Scientist: We have a nanobody against a carboxymuconolactone decarboxylase-like domain-containing protein from Methanobacteriaceae.

Target: MNTAHENCKINVEEILKKINSYFGFVPKIFQVLSENPPALKVYFDKVEVMMVDDTLPPLTKEFVSIGAAAALGSPHCLNTHLEVASEFGATNEQLLLAIILGTTIAETTALSKSLRVYDEFKKD

Starting binder: QVQLQESGGGLVQAGGSLRLSCAASGNFSANRVFGWYRQAPGKEREFVAAILGEAYTNYADSVKGRFTISRDNAKNTVYLQMNSLKPEDTAVYYCASTRYGYWGQGTQVTVSS

A model of the two together, with the target as the first chain:
């Protein structure tokens, strides 16, 4: 069981069981990634590191995810993290603020890029 | 409909331990977050701990390191292991899935010095 065959010995079932222990089900992204076991392993290992890391409190990490999902316009991700954060003790006021903060960053980015183009257009 | 029933409360000396159980019945969902809340006399109900699945957890700062939430989805039961109990942990403890408004009846925990 050396390095030459280590990818052939990735136990997808054990990884999916572990994913289930964190989420209570296996999200679709992991099901599809299981068709490429090395990719599944690397991706899940990163997700697991982020979930168990305690540098930020779990609820703080959920607020970051809410802001990111809101900024990217991902309704499914947003709903999932809103549910987790709410059950982890977040108030509705905190949830809404996290959404507004995330979408404000997205707005500022789009506005900033657009105004730079407008400013250059005006020079002609 | 989900029905929640707590058990395991009681009187314990400071420094002691208790394990609370919350049995869920009815239309239980395995991916639902469940939590523990507590209410001391004259205070508002406060968050204690919550769990998603079997491993993703959050704790109030006041109980972190002393309390452990766990879940057995096959038995539809959520547990709260309470170690190093302090008098300020005295409260009625509720099991809940608060997003959907499901609350247990509560179990009294009293920690004497």
């Amino acid at each position: 069981m050396n390095t030459a065959h280590e990818n052939c010995k990735i136990n997808v079932e054990e990884i999916l069981k572990k994913i289930n222990s964190y989420f209570g089900f296996v999200p679709k992204i992991f099901q599809v990634l299981s068709e490429n076991p090395p990719a599944l392993k690397v991706y899940f290992d990163k997700v697991e590191v982020m979930m168990v890391d305690d540098t930020l409190p779990p609820l703080t990490k959920e607020f970051v995810s809410i802001g990111a999902a809101a900024a990217l316009g991902s309704p499914h991700c947003l709903n999932t993290h809103l549910e987790v954060a709410s059950e982890f003790g977040a108030t509705n006021e905190q949830l809404l603020l996290a959404i507004i903060l995330g979408t404000t960053i997205a707005e500022t980015t789009a506005l900033s890029k657009s105004l730079r183009v407008y400013d250059e257009f005006k020079k002609d | 409909q989900v029905q929640l029933q707590e058990s395991g409360g009681g009187l314990v000396q400071a420094g002691g331990s208790l394990r609370l159980s919350c049995a869920a019945s009815g239309n239980f969902s395995a991916n639902r977050v469940f939590g523990w809340y507590r209410q001391a006399p004259g205070k508002e109900r406060e968050f204690v701990a919550a769990i998603l699945g079997e491993a993703y957890t959050n704790y109030a700062d006041s109980v972190k390191g002393r309390f452990t939430i766990s879940r057995d989805n096959a038995k539809n039961t959520v547990y709260l292991q309470m170690n190093s109990l302090k008098p300020e942990d005295t409260a009625v403890y509720y099991c809940a899935s608060t997003r959907y408004g499901y609350w247990g009846q509560g179990t009294q925990v009293t920690v004497s010095s």

How does it sit?

Colleague: Its CDR2 lies across a mostly helical surface, with binder Y56 packing among target Y22, M51, V84 and F88 and hydrogen-bonding to E62. Binder F47, A50 and N58 also meet target F88, while CDR3 hydrogen-bonds to target E87. Numbering is sequential along each chain, not by an antibody scheme. All structures and outcomes here are computed, and none is confirmed by experiment.

Scientist: Do the binder substitutions G53T and T98K hurt binding?

Colleague: No, they're predicted to help. Glycine only grazed the target, whereas T53 packs against target Y22. K98 loses threonine's side-chain hydrogen bond to target E87 but keeps the backbone one. Binder N31 gains a bond to target G24, while CDR2 loses its backbone bonds to target S21. Neither substitution can take sole credit, and this candidate becomes the working design.

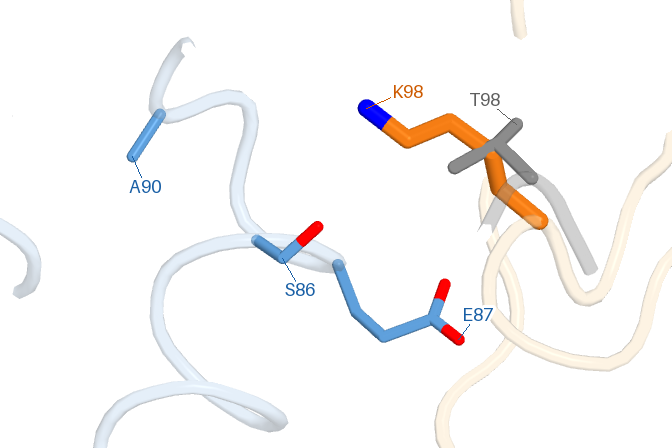
T98K near target S86, E87 and A90, with the old side chain gray, the new one orange and target residues blue. Each close-up shows one of several predicted models, with close polar atoms joined by dashes; some don't hold up in repeat predictions, and the text doesn't count them.

Scientist: Does the L52Y, Y56P, Y100F variant enhance binding?

Colleague: No, predicted binding falls sharply, with no reliable pose. Proline removes Y56's packing and its bond to target E62, and phenylalanine lacks Y100's hydroxyl for bonding to target E83. Tyrosine at 52 may also crowd target F88.

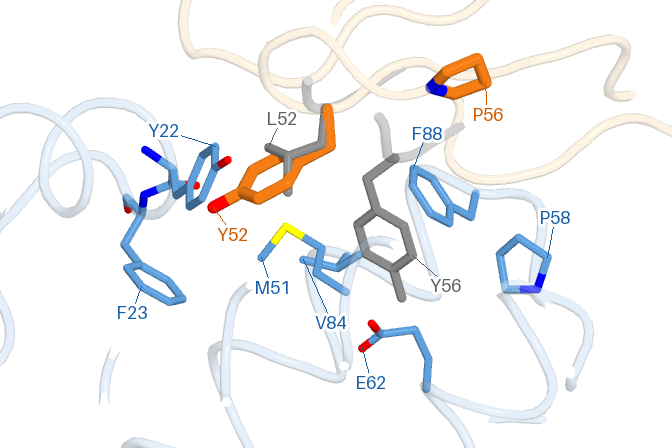
Y56P and L52Y overlaid on the earlier pose, near target Y22, M51, E62 and F88.

Scientist: Does T53D improve binding, or is it a liability?

Colleague: Neither; it's predicted to be neutral. Aspartate gives up the packing on target Y22 and just brushes S21, and binder N31 loses target G24. Those contacts seem dispensable here. T53 stays.

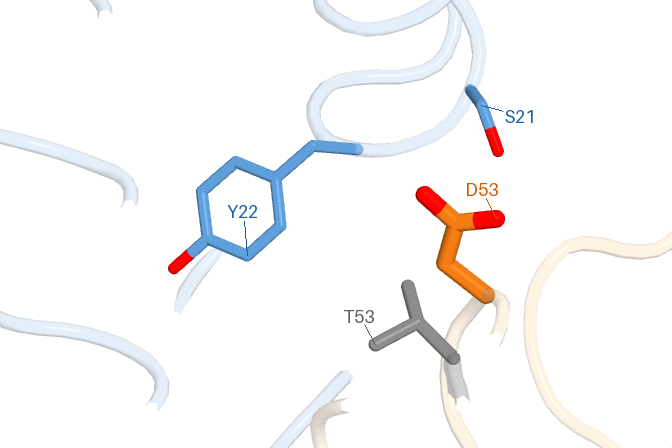
T53D near target S21 and Y22.

Scientist: Tell me plainly whether T57I with N58L helps or harms.

Colleague: It harms predicted binding badly, leaving the placement uncertain. T57 hardly touched the target, but N58 packed on target P58 and F88 and hydrogen-bonded to F88's backbone. Leucine's side chain cannot make that bond, which is a plausible cause.

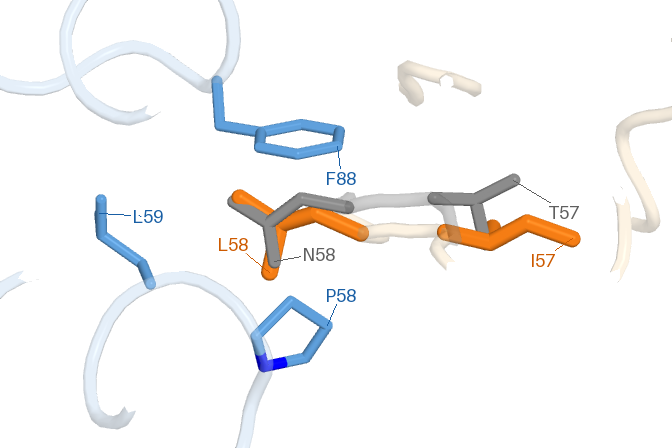
N58L and T57I near target P58, L59 and F88.

Scientist: Do T53V and A55R impair binding?

Colleague: No, modelled binding is left intact. Valine loses the packing on target Y22, while arginine reaches far enough to pack on target V52. The changes may offset each other, and neither is kept.

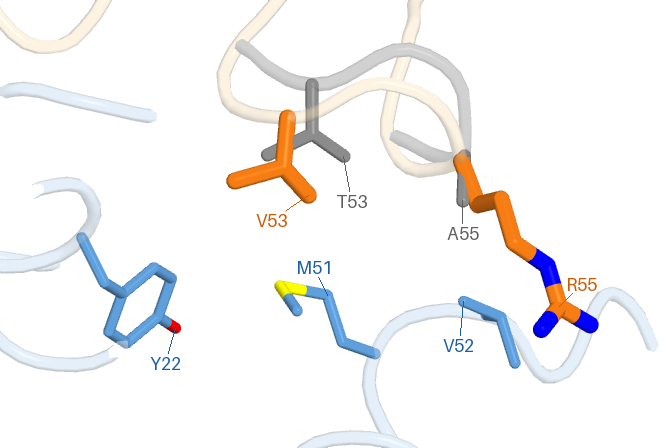
T53V and A55R near target Y22, M51 and V52.

Scientist: Do T53I and A55G leave binding unchanged?

Colleague: No, predicted binding goes far down, and no dependable pose emerges. T53 packed on target Y22, and A55 only skimmed target M51 and V52, so lost contacts explain little. Perhaps isoleucine is too bulky or glycine loosens the loop.

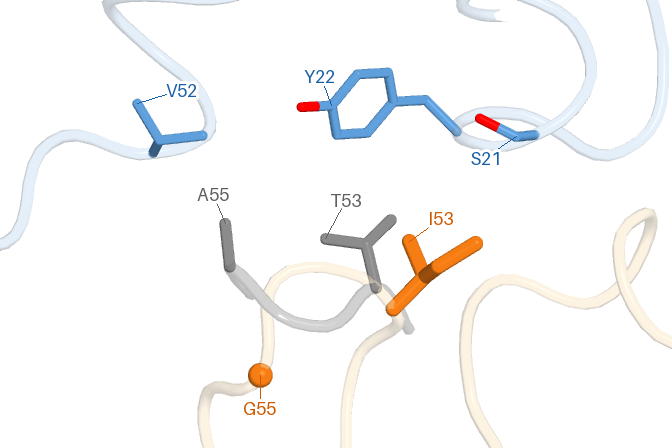
T53I and A55G near target S21, Y22 and V52.

Scientist: Do T57N, N58D and K98Y hurt binding?

Colleague: Yes, severely in the prediction, which settles on no clear pose. Aspartate resembles N58 in shape but lacks the amide to donate a bond to target F88's backbone. That could matter, though so could the change at 57 or a bulky ring at 98 beside target E87.

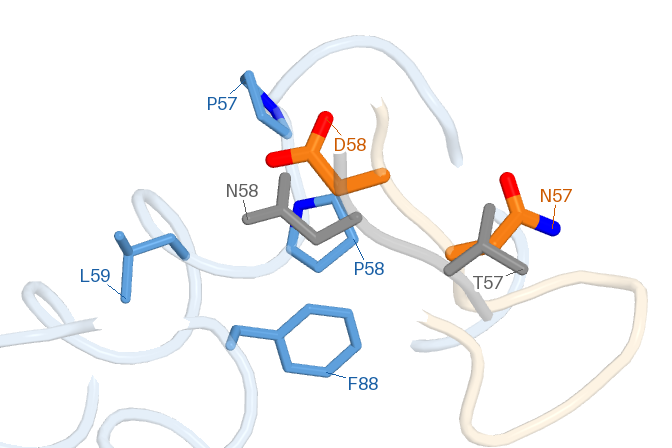
N58D and T57N near target P58, L59 and F88.

Scientist: Does the Y100P variant enhance binding?

Colleague: No, it reduces predicted binding. Tyrosine hydrogen-bonded to target E83, whereas proline makes no lasting contact, and binder N31's bond to target G24 also goes. Proline may additionally distort CDR3.

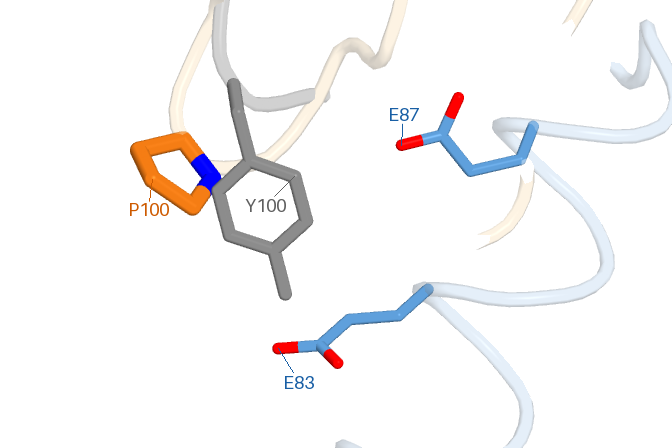
Y100P near target E83 and E87.

Scientist: Is V33I an improvement or a liability?

Colleague: It improves predicted binding. In CDR1, valine packed on target E87 and F88; isoleucine packs on E83, V84 and E87. Its extra carbon probably fits better against that helix, including the nonpolar stems of the glutamates. I33 joins the working design.

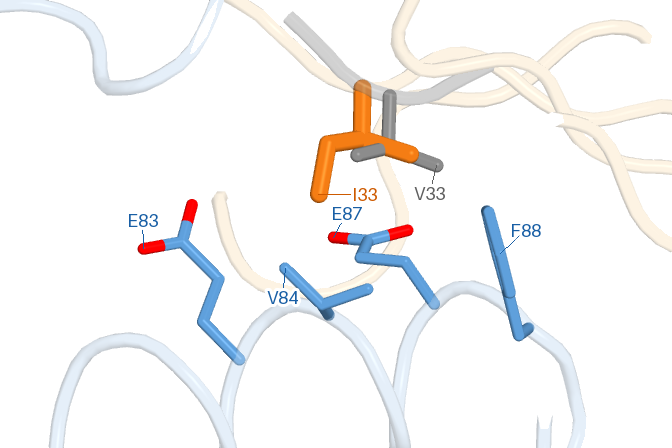
V33I near target E83, V84, E87 and F88.

Scientist: Plainly, does T57H with K98S help or harm?

Colleague: It harms predicted binding. Position 57 remains at the fringe of the interface. Serine keeps the backbone bond to target E87 and even adds a side-chain bond, so the contacts don't account for the decline.

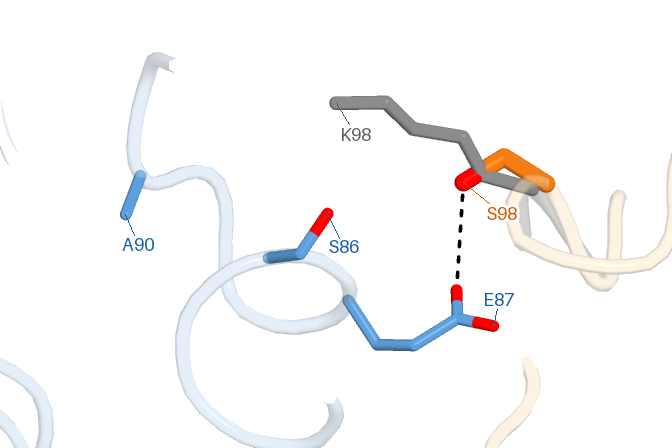
K98S near target S86, E87 and A90.

Scientist: Do L52A, E54P and A55V impair binding?

Colleague: No, they're expected to improve it. The smaller A52 releases target Y22 but keeps F88. P54 packs on Y22, where glutamate had no stable contact, and V55 extends alanine's contact with target V52 to Y22 and M51. Binder T53 also reaches target M51. Together they seem to fit this hydrophobic patch better, and all enter the working design.

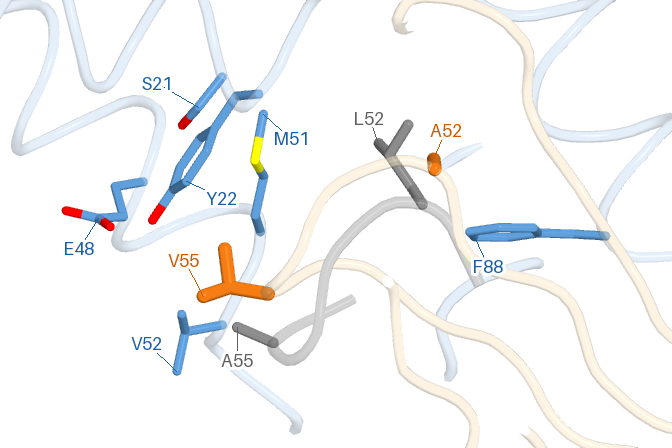
A55V and L52A near target Y22, M51, V52 and F88.

Scientist: Do A30L, P54S and R99Y leave binding unchanged?

Colleague: No, modelled binding goes down. L30 finds no steady partner, and S54 trades proline's packing for hydrogen bonds to the backbone of target S21 and Y22. Y99 bonds to target N79 and packs on E83 and E87, but loses arginine's salt bridge to E83. Losing that charge or proline's rigidity may outweigh the new contacts.

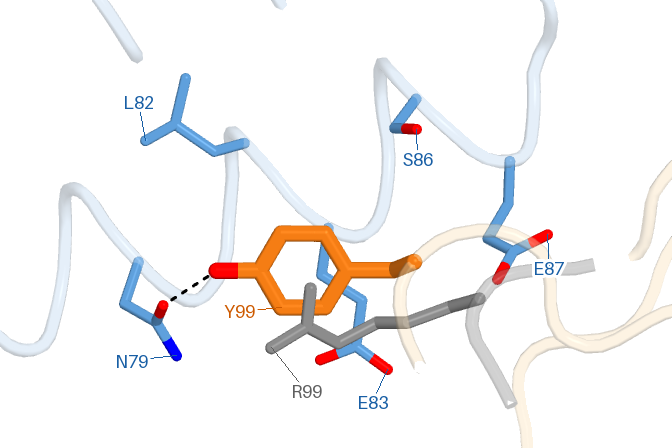
R99Y near target N79, E83 and E87.

Scientist: Do I51A and K98V hurt binding?

Colleague: No, predicted binding is essentially unchanged. Binder position 51 scarcely meets target F88 either way. V98 loses lysine's bond to the backbone of target S86, but keeps the backbone bond to E87 and packs against it, so a charge seems optional here. Neither is adopted.

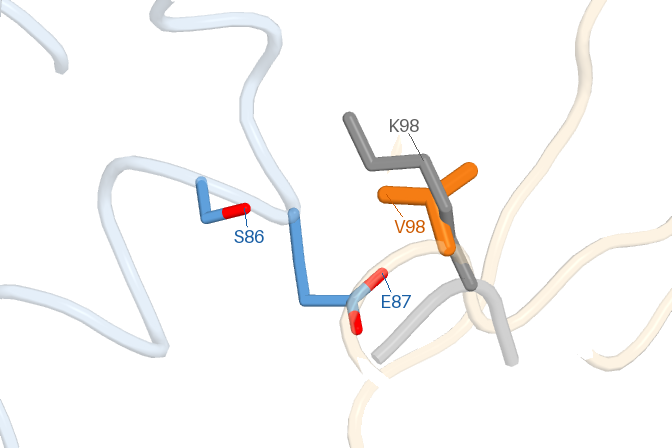
K98V near target S86 and E87.

Scientist: Does the P54T, Y56F variant enhance binding?

Colleague: No, it greatly reduces predicted binding. F56 still packs in the same site, but without the hydroxyl it cannot hydrogen-bond to target E62. T54 packs on target Y22 and adds a backbone bond, while binder T53 loses Y22. I suspect the missing hydroxyl, though proline's removal may contribute.

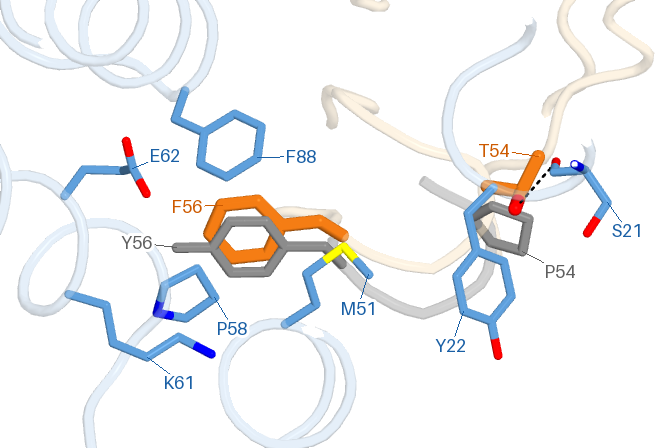
Y56F and P54T near target Y22, P58, E62 and F88.

Scientist: Do A52D and S97N improve binding, or are they a liability?

Colleague: They're a predicted liability. D52 packs on target F88 as alanine did, and position 97 still only grazes target E87. The contacts reveal little, but a carboxylate against a nonpolar ring is probably costly.

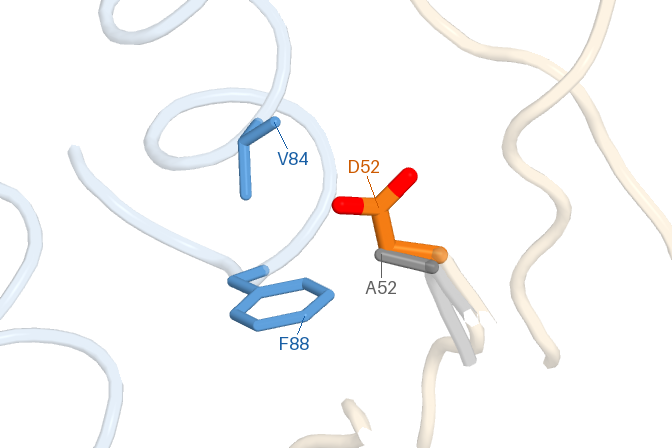
A52D near target V84 and F88.

Scientist: Tell me whether A50Y, T53L and P54I help or harm.

Colleague: They harm predicted binding greatly, and no convincing pose remains. A50 sat against target F88, T53 against Y22 and M51, and P54 against Y22. Each replacement is larger, so crowding is a reasonable guess.

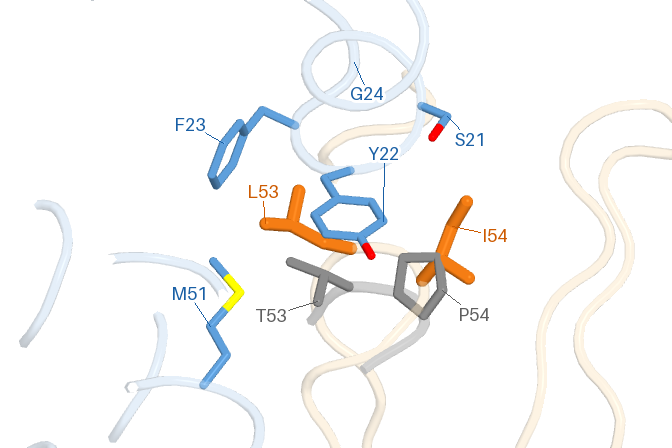
T53L and P54I overlaid on the earlier pose, near target Y22, F23 and M51.

Scientist: Do I33L and S97K impair binding?

Colleague: No, they improve modelled binding. Isoleucine was packing on target V84 and E87, and leucine takes in E83 too. K97 hardly touches E87, like serine, though its charge may suit the acidic surroundings. Binder Y37 gains a hydrogen bond to target E87 and A50 packs on it, while R99 loses its backbone bond there. Both substitutions go into the working design.

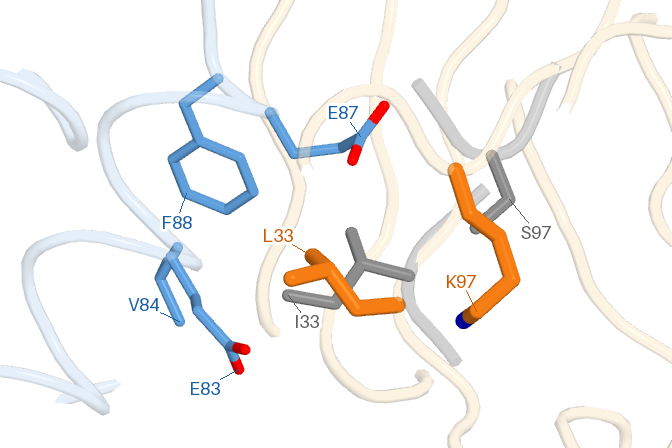
I33L and S97K near target E83, V84, E87 and F88.

Scientist: Do R32K, Y56D and R99K leave binding unchanged?

Colleague: No, predicted binding drops steeply. K32 preserves the packing on target G24, and K99 adds a salt bridge to target E83 and a bond to N79. D56, however, loses tyrosine's hydrogen bonds and most of its packing, and puts a negative charge beside target E62. It is the likeliest cause.

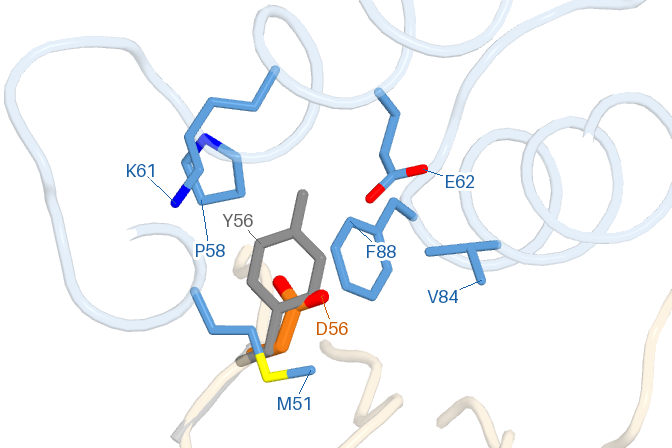
Y56D near target M51, P58, E62 and F88.

Scientist: Does K98S alone hurt binding?

Colleague: Yes, predicted binding suffers heavily, with no trustworthy pose. Lysine packed on target S86 and bonded to its backbone, besides making a backbone bond to E87. Since valine was tolerated in an earlier candidate, serine may offer too little packing surface.

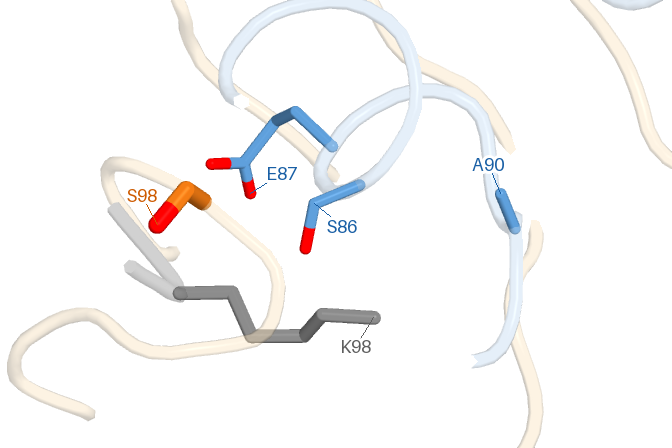
K98S overlaid on the earlier pose, near target S86, E87 and A90.

Scientist: Which design comes out best?

Colleague: The one carrying V33L, L52A, G53T, E54P, A55V, S97K and T98K. It is predicted to bind far better than the start, with a confidently modelled interface.

Final binder: QVQLQESGGGLVQAGGSLRLSCAASGNFSANRLFGWYRQAPGKEREFVAAIATPVYTNYADSVKGRFTISRDNAKNTVYLQMNSLKPEDTAVYYCAKKRYGYWGQGTQVTVSS

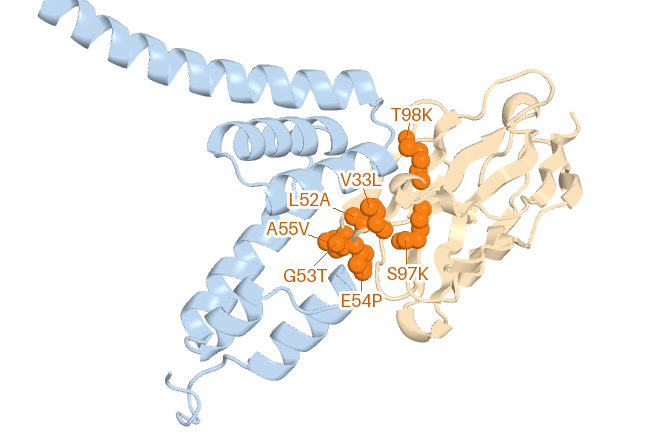
The whole final complex, with the target pale blue, the binder pale orange and side chains that differ from the start as orange spheres.

Scientist: What does this target want from a binder?

Colleague: The predictions favor surrounding target F88 with binder F47, small alanines at 50 and 52, Y56 and N58. Tyrosine at 56 offers both a ring for packing and a hydroxyl for target E62, and asparagine at 58 bonds to F88's backbone. Compact T53, P54 and V55 suit the hydrophobic patch of target Y22, M51 and V52.

Along the helix bearing target E83 and E87, they favor leucine or isoleucine at binder 33, hydrogen-bonding tyrosines at 37 and 100, and a basic CDR3, although valine can apparently serve at 98.

They argue against serine at 98 and proline at 100. With less certainty, because these substitutions came in groups, they also disfavor replacing Y56 or N58, acidic residues at 52 or 56, and bulky side chains at 50 and 53.